Designing a Minibinder Against a DNA Repair Methyltransferase

The target was methylated-DNA-(protein)-cysteine S-methyltransferase from Candidatus Koribacter versatilis, or possibly one domain of it. The binder was a helical protein of 77 residues. All structures and outcomes described here were computed, and none came from an assay.

Target sequence: MRYATHVPKTDKNLFKEFLAQIRRIPRGKVATYGDVAYAAGYPGYARQVAWALHGGGGSVPWQRVVGSEGKILLTGEHGFEQRMRLQGEGVSFIGLRVDMKTHHFSFFGKKKPAKKKSAAKKR

Starting binder: SKLKEYYELIEELYEKYGKDNPEYARRFAIMEAVIAIAQEEGYSDEEILEDQKEILEFDKENGKSSKPFEILLKFLN

Predicted starting complex, target first:
Amino acid sequence: MRYATHVPKTDKNLFKEFLAQIRRIPRGKVATYGDVAYAAGYPGYARQVAWALHGGGGSVPWQRVVGSEGKILLTGEHGFEQRMRLQGEGVSFIGLRVDMKTHHFSFFGKKKPAKKKSAAKKR
Amino acid sequence: SKLKEYYELIEELYEKYGKDNPEYARRFAIMEAVIAIAQEEGYSDEEILEDQKEILEFDKENGKSSKPFEILLKFLN
Repeated sequence: MRYATHVPKTDKNLFKEFLAQIRRIPRGKVATYGDVAYAAGYPGYARQVAWALHGGGGSVPWQRVVGSEGKILLTGEHGFEQRMRLQGEGVSFIGLRVDMKTHHFSFFGKKKPAKKKSAAKKR
Repeated sequence: SKLKEYYELIEELYEKYGKDNPEYARRFAIMEAVIAIAQEEGYSDEEILEDQKEILEFDKENGKSSKPFEILLKFLN
């Protein structure tokens, strides 16, 4: 409840953190809005990742951020553009969803982080 | 429901104003994506509408509001 309701003061710094994580997603890979939020240290902030893309997403690979299970959440022409950009990067789709088994990017990789840094995420 | 009516209004305004204004179209698409994310996270319709209202008020306070977004804000009020 302390989060998400008072956006103007903290949003610019928070948004910059989300945009920085999005820049890490390599060509041909995708991550969910929730993955980006979690990688930035703010679990549960998937909506705010989308807000960050609303405010300043033109300079980051916004097309590489998708909904749960690879769903394209953007509607209309922007949804089609997202799909076309991803396909141009070599991303395959199973029906309307990104093939997450093949293309999902893990911000933490397969190795375990250092114990102190991997302690319970609450943000 | 009011959320369904709101979503339909977004799509109507997208058709009317967004086809000739890529910035409006992008803002509409992201607003709909936020609704989808909130629904996946289990937020109530009322919480979702309030979240949308906060985004629109933030835009207005920062000089980014225009006619279609003021129509949406009026619907939410």

The site comprised a helical stretch of the target bearing A46, R47, A50, W51, L53 and H54, together with Y33 and a neighboring region running from K71 to H78. The starting binder met it mainly through helix 2, with further contacts from helices 1 and 3. Each design was made from, and compared with, the best sequence so far, called the template. Mutations always refer to the binder, and the residues they touched belong to the target.

1. The first design combined A33V+I55M. A33, in helix 2, had rested against target L73, and I55, in helix 3, against W51. The double mutant showed a predicted gain in affinity and became the template. V33 reached Y33 and L74 as well as L73, while M55 added H54 to its W51 contact. Broader coverage of the target probably outweighed a few contacts lost around L74, T75 and E77, although neither mutation could be credited alone.

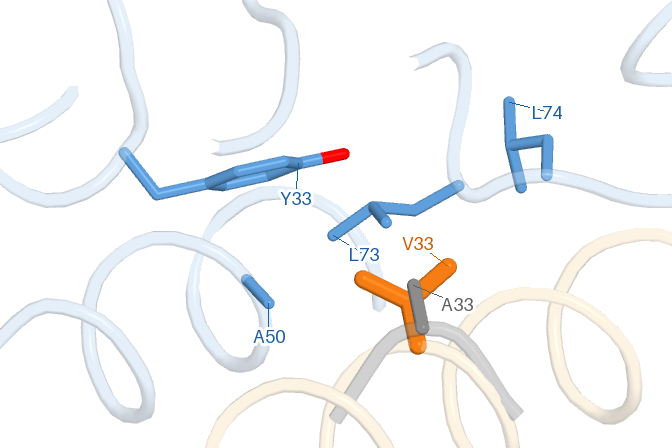
A33V with target Y33, A50, L73 and L74; close-ups show the old side chain in gray, the new one in orange and target residues in blue. These views use one predicted model apiece and draw its polar contacts as dashes; the discussion ignores those that don't recur across predictions.

2. In R26E+E47D, the helix 2 arginine had lain against target W62, whereas binder E47, in helix 3, had no steady partner. Predicted binding deteriorated, and the template was kept. E26 only grazed L53, H54 and H78, D47 remained unengaged, and binder M31 and D59 lost their contacts with H54. Charge reversal at position 26 was the likelier cause, since an aromatic ring generally suits a neighboring cation better than an anion.

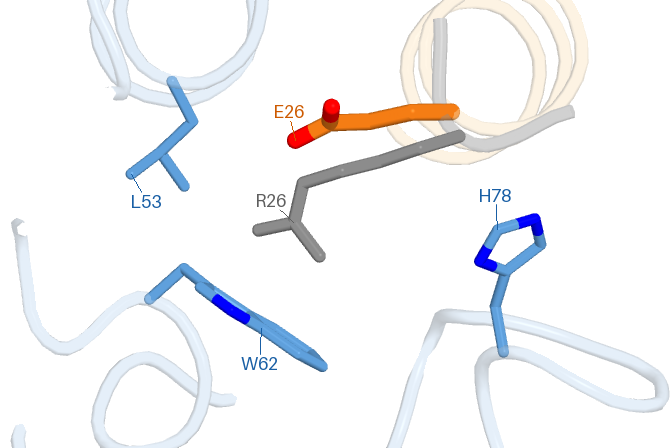
R26E with target L53, W62 and H78.

3. R26Q replaced the same arginine, beside target W62, with a neutral polar residue. It was predicted to be unfavorable for binding and was dropped. Q26 formed a hydrogen bond to the L53 backbone, but the W62 contact disappeared, as did contacts from binder R27, I30 and M31 to L53 or H54. A hydrogen bond apparently could not substitute for a long, positive side chain.

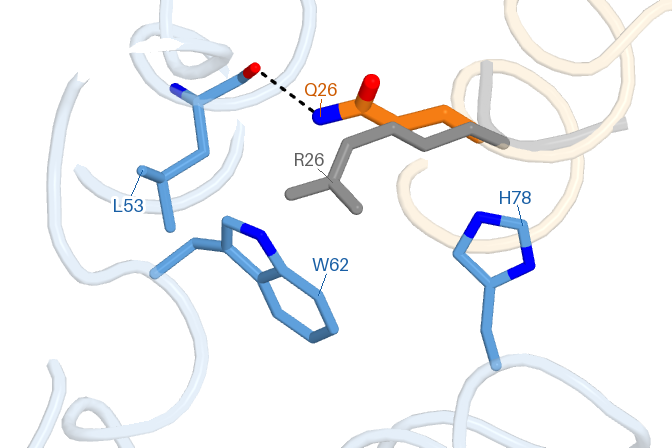
R26Q with target L53, W62 and H78.

4. R26K exchanged the arginine next to target W62 for the other long basic residue. In the prediction, this left the binder about as potent as before, and the template stayed. K26 merely brushed L53, H54 and H78, and binder R27 and M31 each lost a contact with H54. Lysine's tolerance suggested that charge or length mattered more than the W62 contact itself.

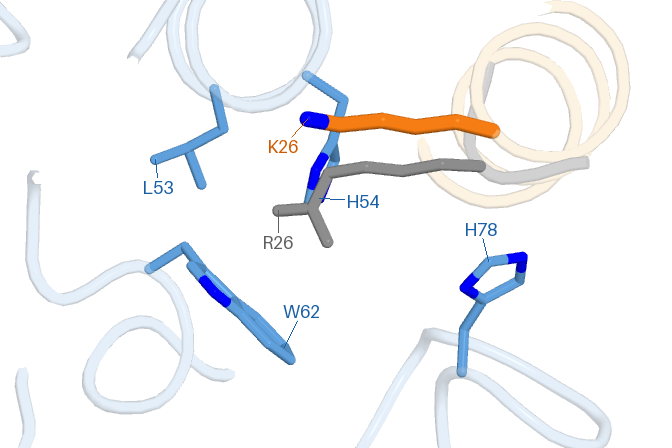
R26K with target L53, H54, W62 and H78.

5. A38E introduced an acid into helix 2, where alanine had sat against target R47. The variant showed reduced binding in the model and was set aside. E38 still touched R47 and added a salt bridge to it, so the contacts did not explain the loss. Possibly the cost of stripping water from the carboxylate exceeded the benefit of the ion pair.

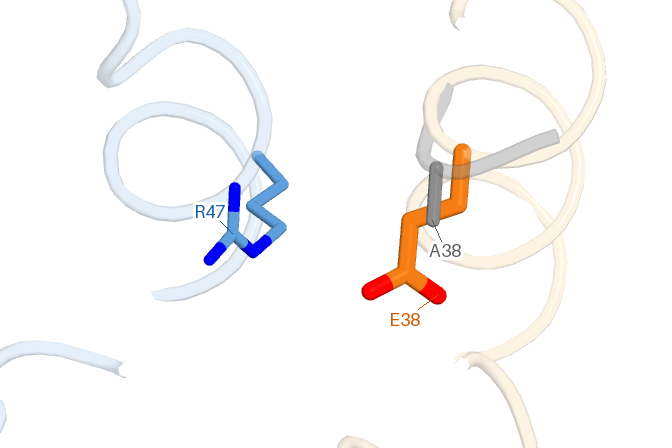
A38E with target R47.

6. V33F+K64S altered the valine lying against target Y33, L73 and L74, and a loop lysine hydrogen-bonded to the G55 backbone. Predicted affinity sank far below that of the template, which was retained. S64 preserved the hydrogen bond. F33 traded L74 for A50, and binder I37, one turn along the helix, lost Y33, A46 and L73. The ring was probably too bulky and displaced its neighbor, though it was not tested alone.

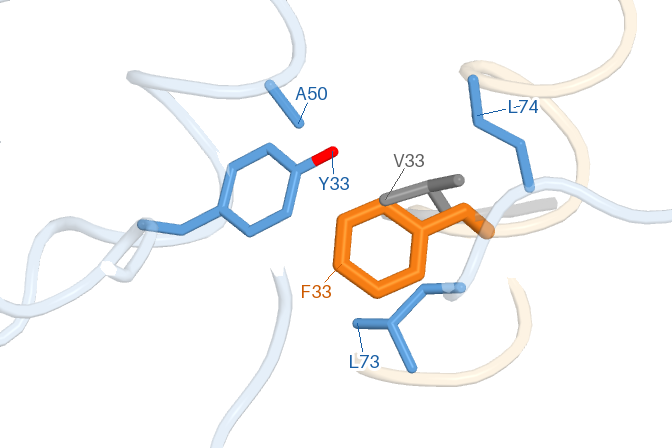
V33F with target Y33, A50, L73 and L74.

7. In V34F+D59S, the helix 2 valine had contacted target R47, A50 and W51, and the helix 3 aspartate had hydrogen-bonded to H54. The design showed a large predicted loss of affinity and was discarded. F34 kept R47 and W51 but not A50, S59 scarcely reached H54, and binder R27 lost its backbone hydrogen bond to H54. Crowding at position 34, a weaker hold on H54, or both could have been responsible.

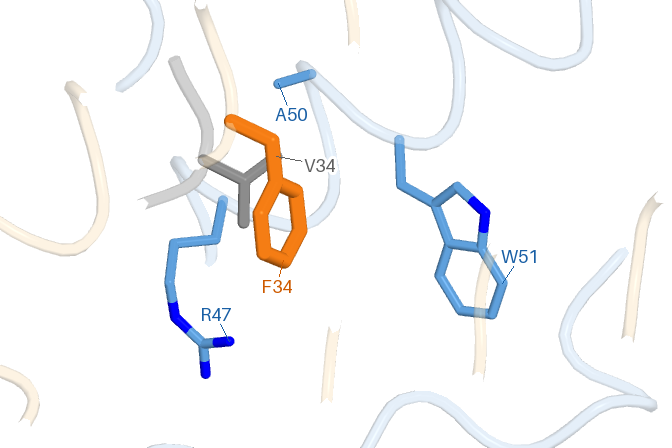
V34F with target R47, A50 and W51.

8. E32K+K64Q changed a helix 2 glutamate that only skimmed target T75, along with the loop lysine bonded to the G55 backbone. Computed binding improved, and this design became the template. K32 hydrogen-bonded to T75, whereas Q64 had no steady partner, and binder R27 and M31 each gave up an H54 contact. The new bond, or a more suitable charge in the region of target E77, may have helped, but the two mutations were not separated.

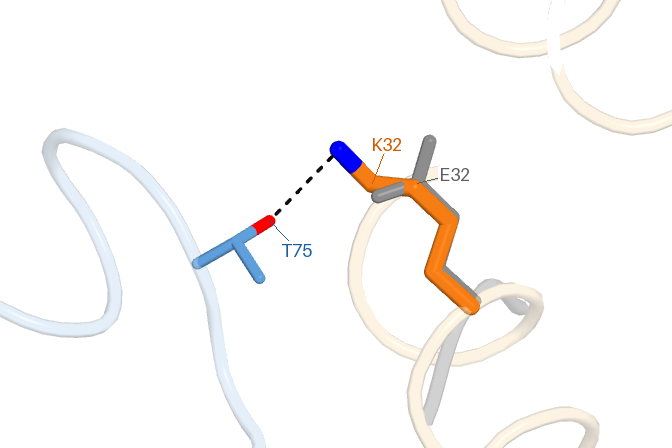
E32K with target T75.

9. R27H+D59P involved two residues touching target H54: R27 leaned on it from helix 2, while D59 hydrogen-bonded to it and also touched W51. The pair was predicted to be unfavorable and was not kept. H27 contacted W51 and hydrogen-bonded to H54, but P59 engaged nothing steadily, and the binder shifted on the target. Proline lacks a backbone NH and may have distorted helix 3, besides removing the aspartate's interactions.

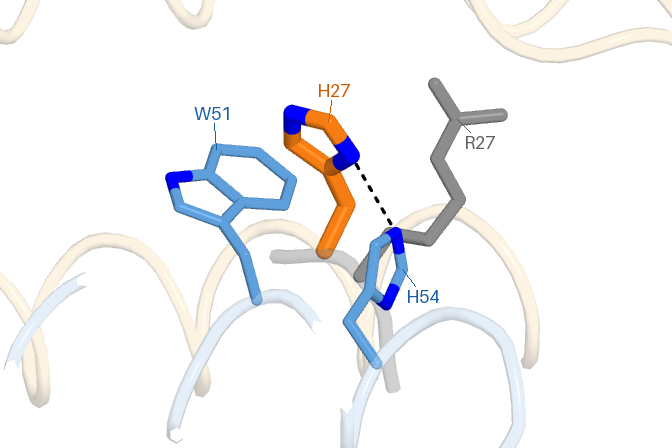
R27H with target W51 and H54.

10. In A25K+F58E, the helix 2 alanine had made only glancing contact with target H78, and the helix 3 phenylalanine had lain against D11 and F15. The mutations rendered the binder less potent in the model, so the template stood. K25 formed a salt bridge with E77, but E58 hardly touched T10 and K12, the binder moved, and its D59 left W51. Losing the aromatic contact plausibly cost more than the salt bridge supplied.

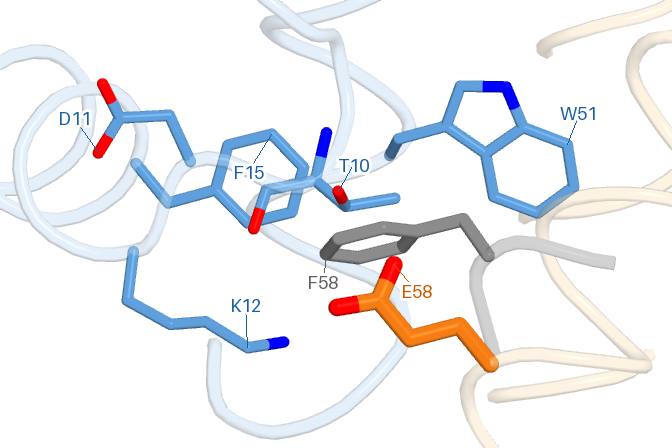
F58E with target T10, D11, K12, F15 and W51.

11. Y14R replaced a helix 1 tyrosine that had hydrogen-bonded to target E77 and H78 and rested on the latter. The variant showed essentially unchanged predicted binding and was not adopted. R14 found no steady partner, while binder M55 gained a contact with Q48 and binder L56 one with W51. Either the tyrosine contributed little or these gains offset its loss.

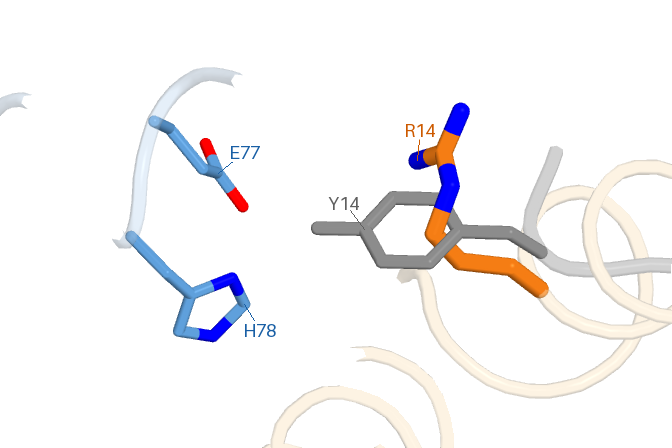
Y14R with target E77 and H78.

12. R26Q+F58D changed the arginine, which in this template only grazed target L53, H54 and H78, and the phenylalanine beside D11 and F15. Predicted affinity fell below the template's, and the design was dropped. Q26 stayed at the fringe of L53 and H54, and D58 hydrogen-bonded to T10. The binder shifted, and its D59 lost both W51 and H54. Both mutations may have contributed, since R26Q had scored poorly alone and the previous acid at position 58 had also accompanied a shift.

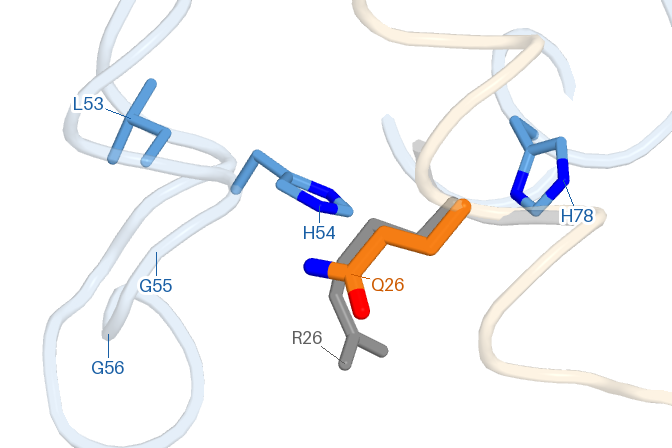
R26Q with target L53, H54, G55, G56 and H78.

13. I30F enlarged a helix 2 residue that had contacted target L53 and H54. The binder carrying it showed a predicted gain in affinity and became the template. F30 kept both partners and extended to Y33, W62 and L74. Binder R26 also settled against G57 and G58, and R27 regained its backbone hydrogen bond to H54, although V34 lost R47. The ring probably filled a hydrophobic, partly aromatic hollow that isoleucine had left incompletely occupied.

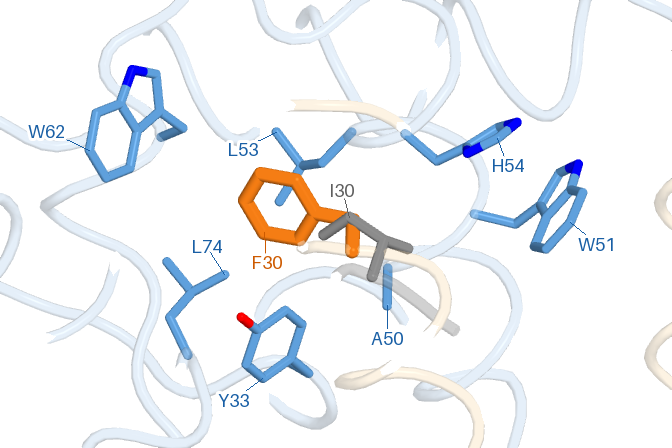
I30F with target Y33, A50, W51, L53, H54, W62 and L74.

14. In R26V+Q52W, the arginine had hydrogen-bonded to the target L53 backbone and lain along G57 and G58, while Q52, in helix 3, just brushed W51. Predicted binding deteriorated sharply, and the template was kept. The new tryptophan rested on target W51, but V26 had no steady contact, and binder D59 lost its hydrogen bond to H54. A short, uncharged residue at position 26 fitted the earlier pattern of losses, though the tryptophan may have shared the blame.

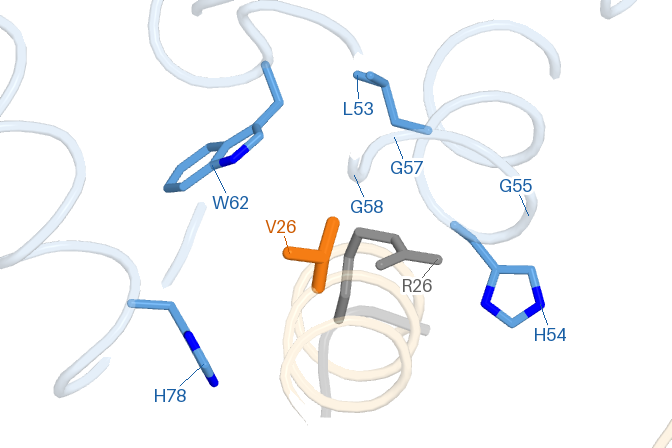
R26V with target L53, H54, G55, G57, G58, W62 and H78.

15. I37L+N62H altered the helix 2 isoleucine touching target Y33, A46, R47 and L73, and a helix 3 asparagine touching K12. The pair was roughly neutral for predicted binding and was not carried forward. L37 retained all but A46, H62 only grazed T10, and binder E40 lost its salt bridge with K71. An aliphatic residue of equal size apparently preserved the essential packing.

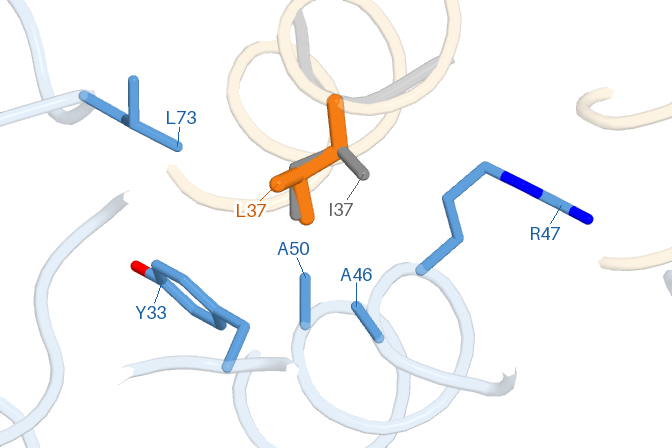
I37L with target Y33, A46, R47, A50 and L73.

16. A25S+F58Y added hydroxyl groups to the alanine at the edge of target H78 and to the phenylalanine, now against K12 and F15. The modelled binder was neither clearly more nor less potent, so the template remained. Residue 25 hydrogen-bonded to H78 through both side chain and backbone, whereas Y58 only skimmed D11 and K12, and binder N62 lost K12. The gain and losses may have cancelled, or all may have been minor.

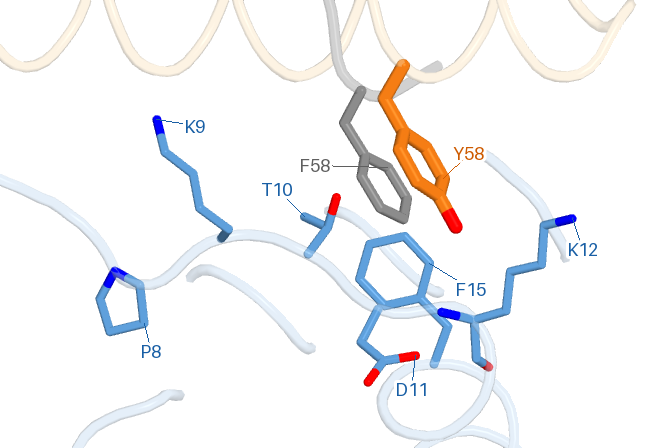
F58Y with target P8, K9, T10, D11, K12 and F15.

17. Y7R+F30M changed a helix 1 tyrosine that scarcely met target T75, and the phenylalanine contacting Y33, L53, H54, W62 and L74. The variant showed reduced predicted binding and was set aside. R7 had no steady partner. M30 picked up A50 but lost Y33 and W62, and binder R26 left G57 and G58. Methionine, like isoleucine, probably matched the target's aromatic residues less well than a flat ring did.

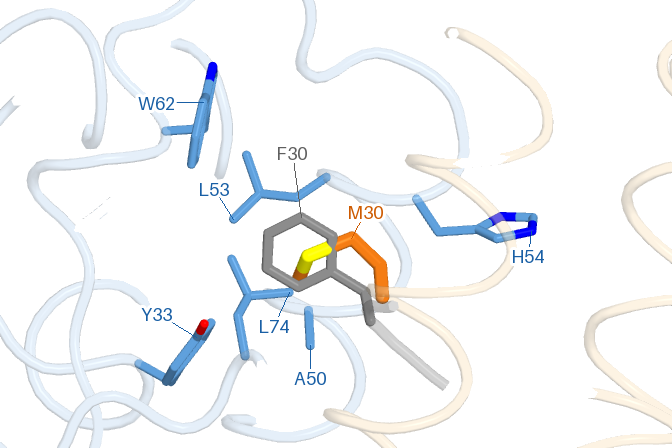
F30M with target Y33, A50, L53, H54, W62 and L74.

The best design overall was design 13, which carried I30F+E32K+A33V+I55M+K64Q. It was predicted to bind far better than the starting binder, and its interface was modelled with confidence.

Final binder: SKLKEYYELIEELYEKYGKDNPEYARRFAFMKVVIAIAQEEGYSDEEILEDQKEMLEFDKENGQSSKPFEILLKFLN

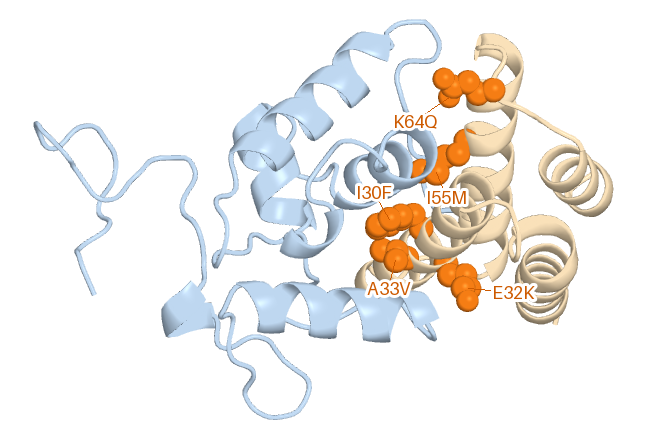
The final complex, with the target in pale blue, the binder in pale orange and side chains differing from the start as orange spheres.

The predictions favored a hydrophobic face on binder helix 2, sized position by position. Position 30 did best with phenylalanine, reaching target Y33, L53, H54, W62 and L74, and this was the only gain isolated by a single mutation. Valine suited positions 33 and 34, and position 37 accepted isoleucine or leucine. Around this core, the predictions favored arginine at position 26, with lysine tolerated, and the best design placed K32 at target T75. Helix 3 contributed M55 against target W51, D59 hydrogen-bonded to W51 and H54, and an aromatic residue at position 58 near K12.

The predictions disfavored neutral or acidic residues at position 26 and glutamate at position 38. On the weaker evidence of paired mutations, they also argued against phenylalanine at 33 or 34, acids at 58, and serine or proline at 59. An added salt bridge or hydrogen bond was no assurance of better predicted binding, and the clearest benefit came from matching a nonpolar side chain to the available space.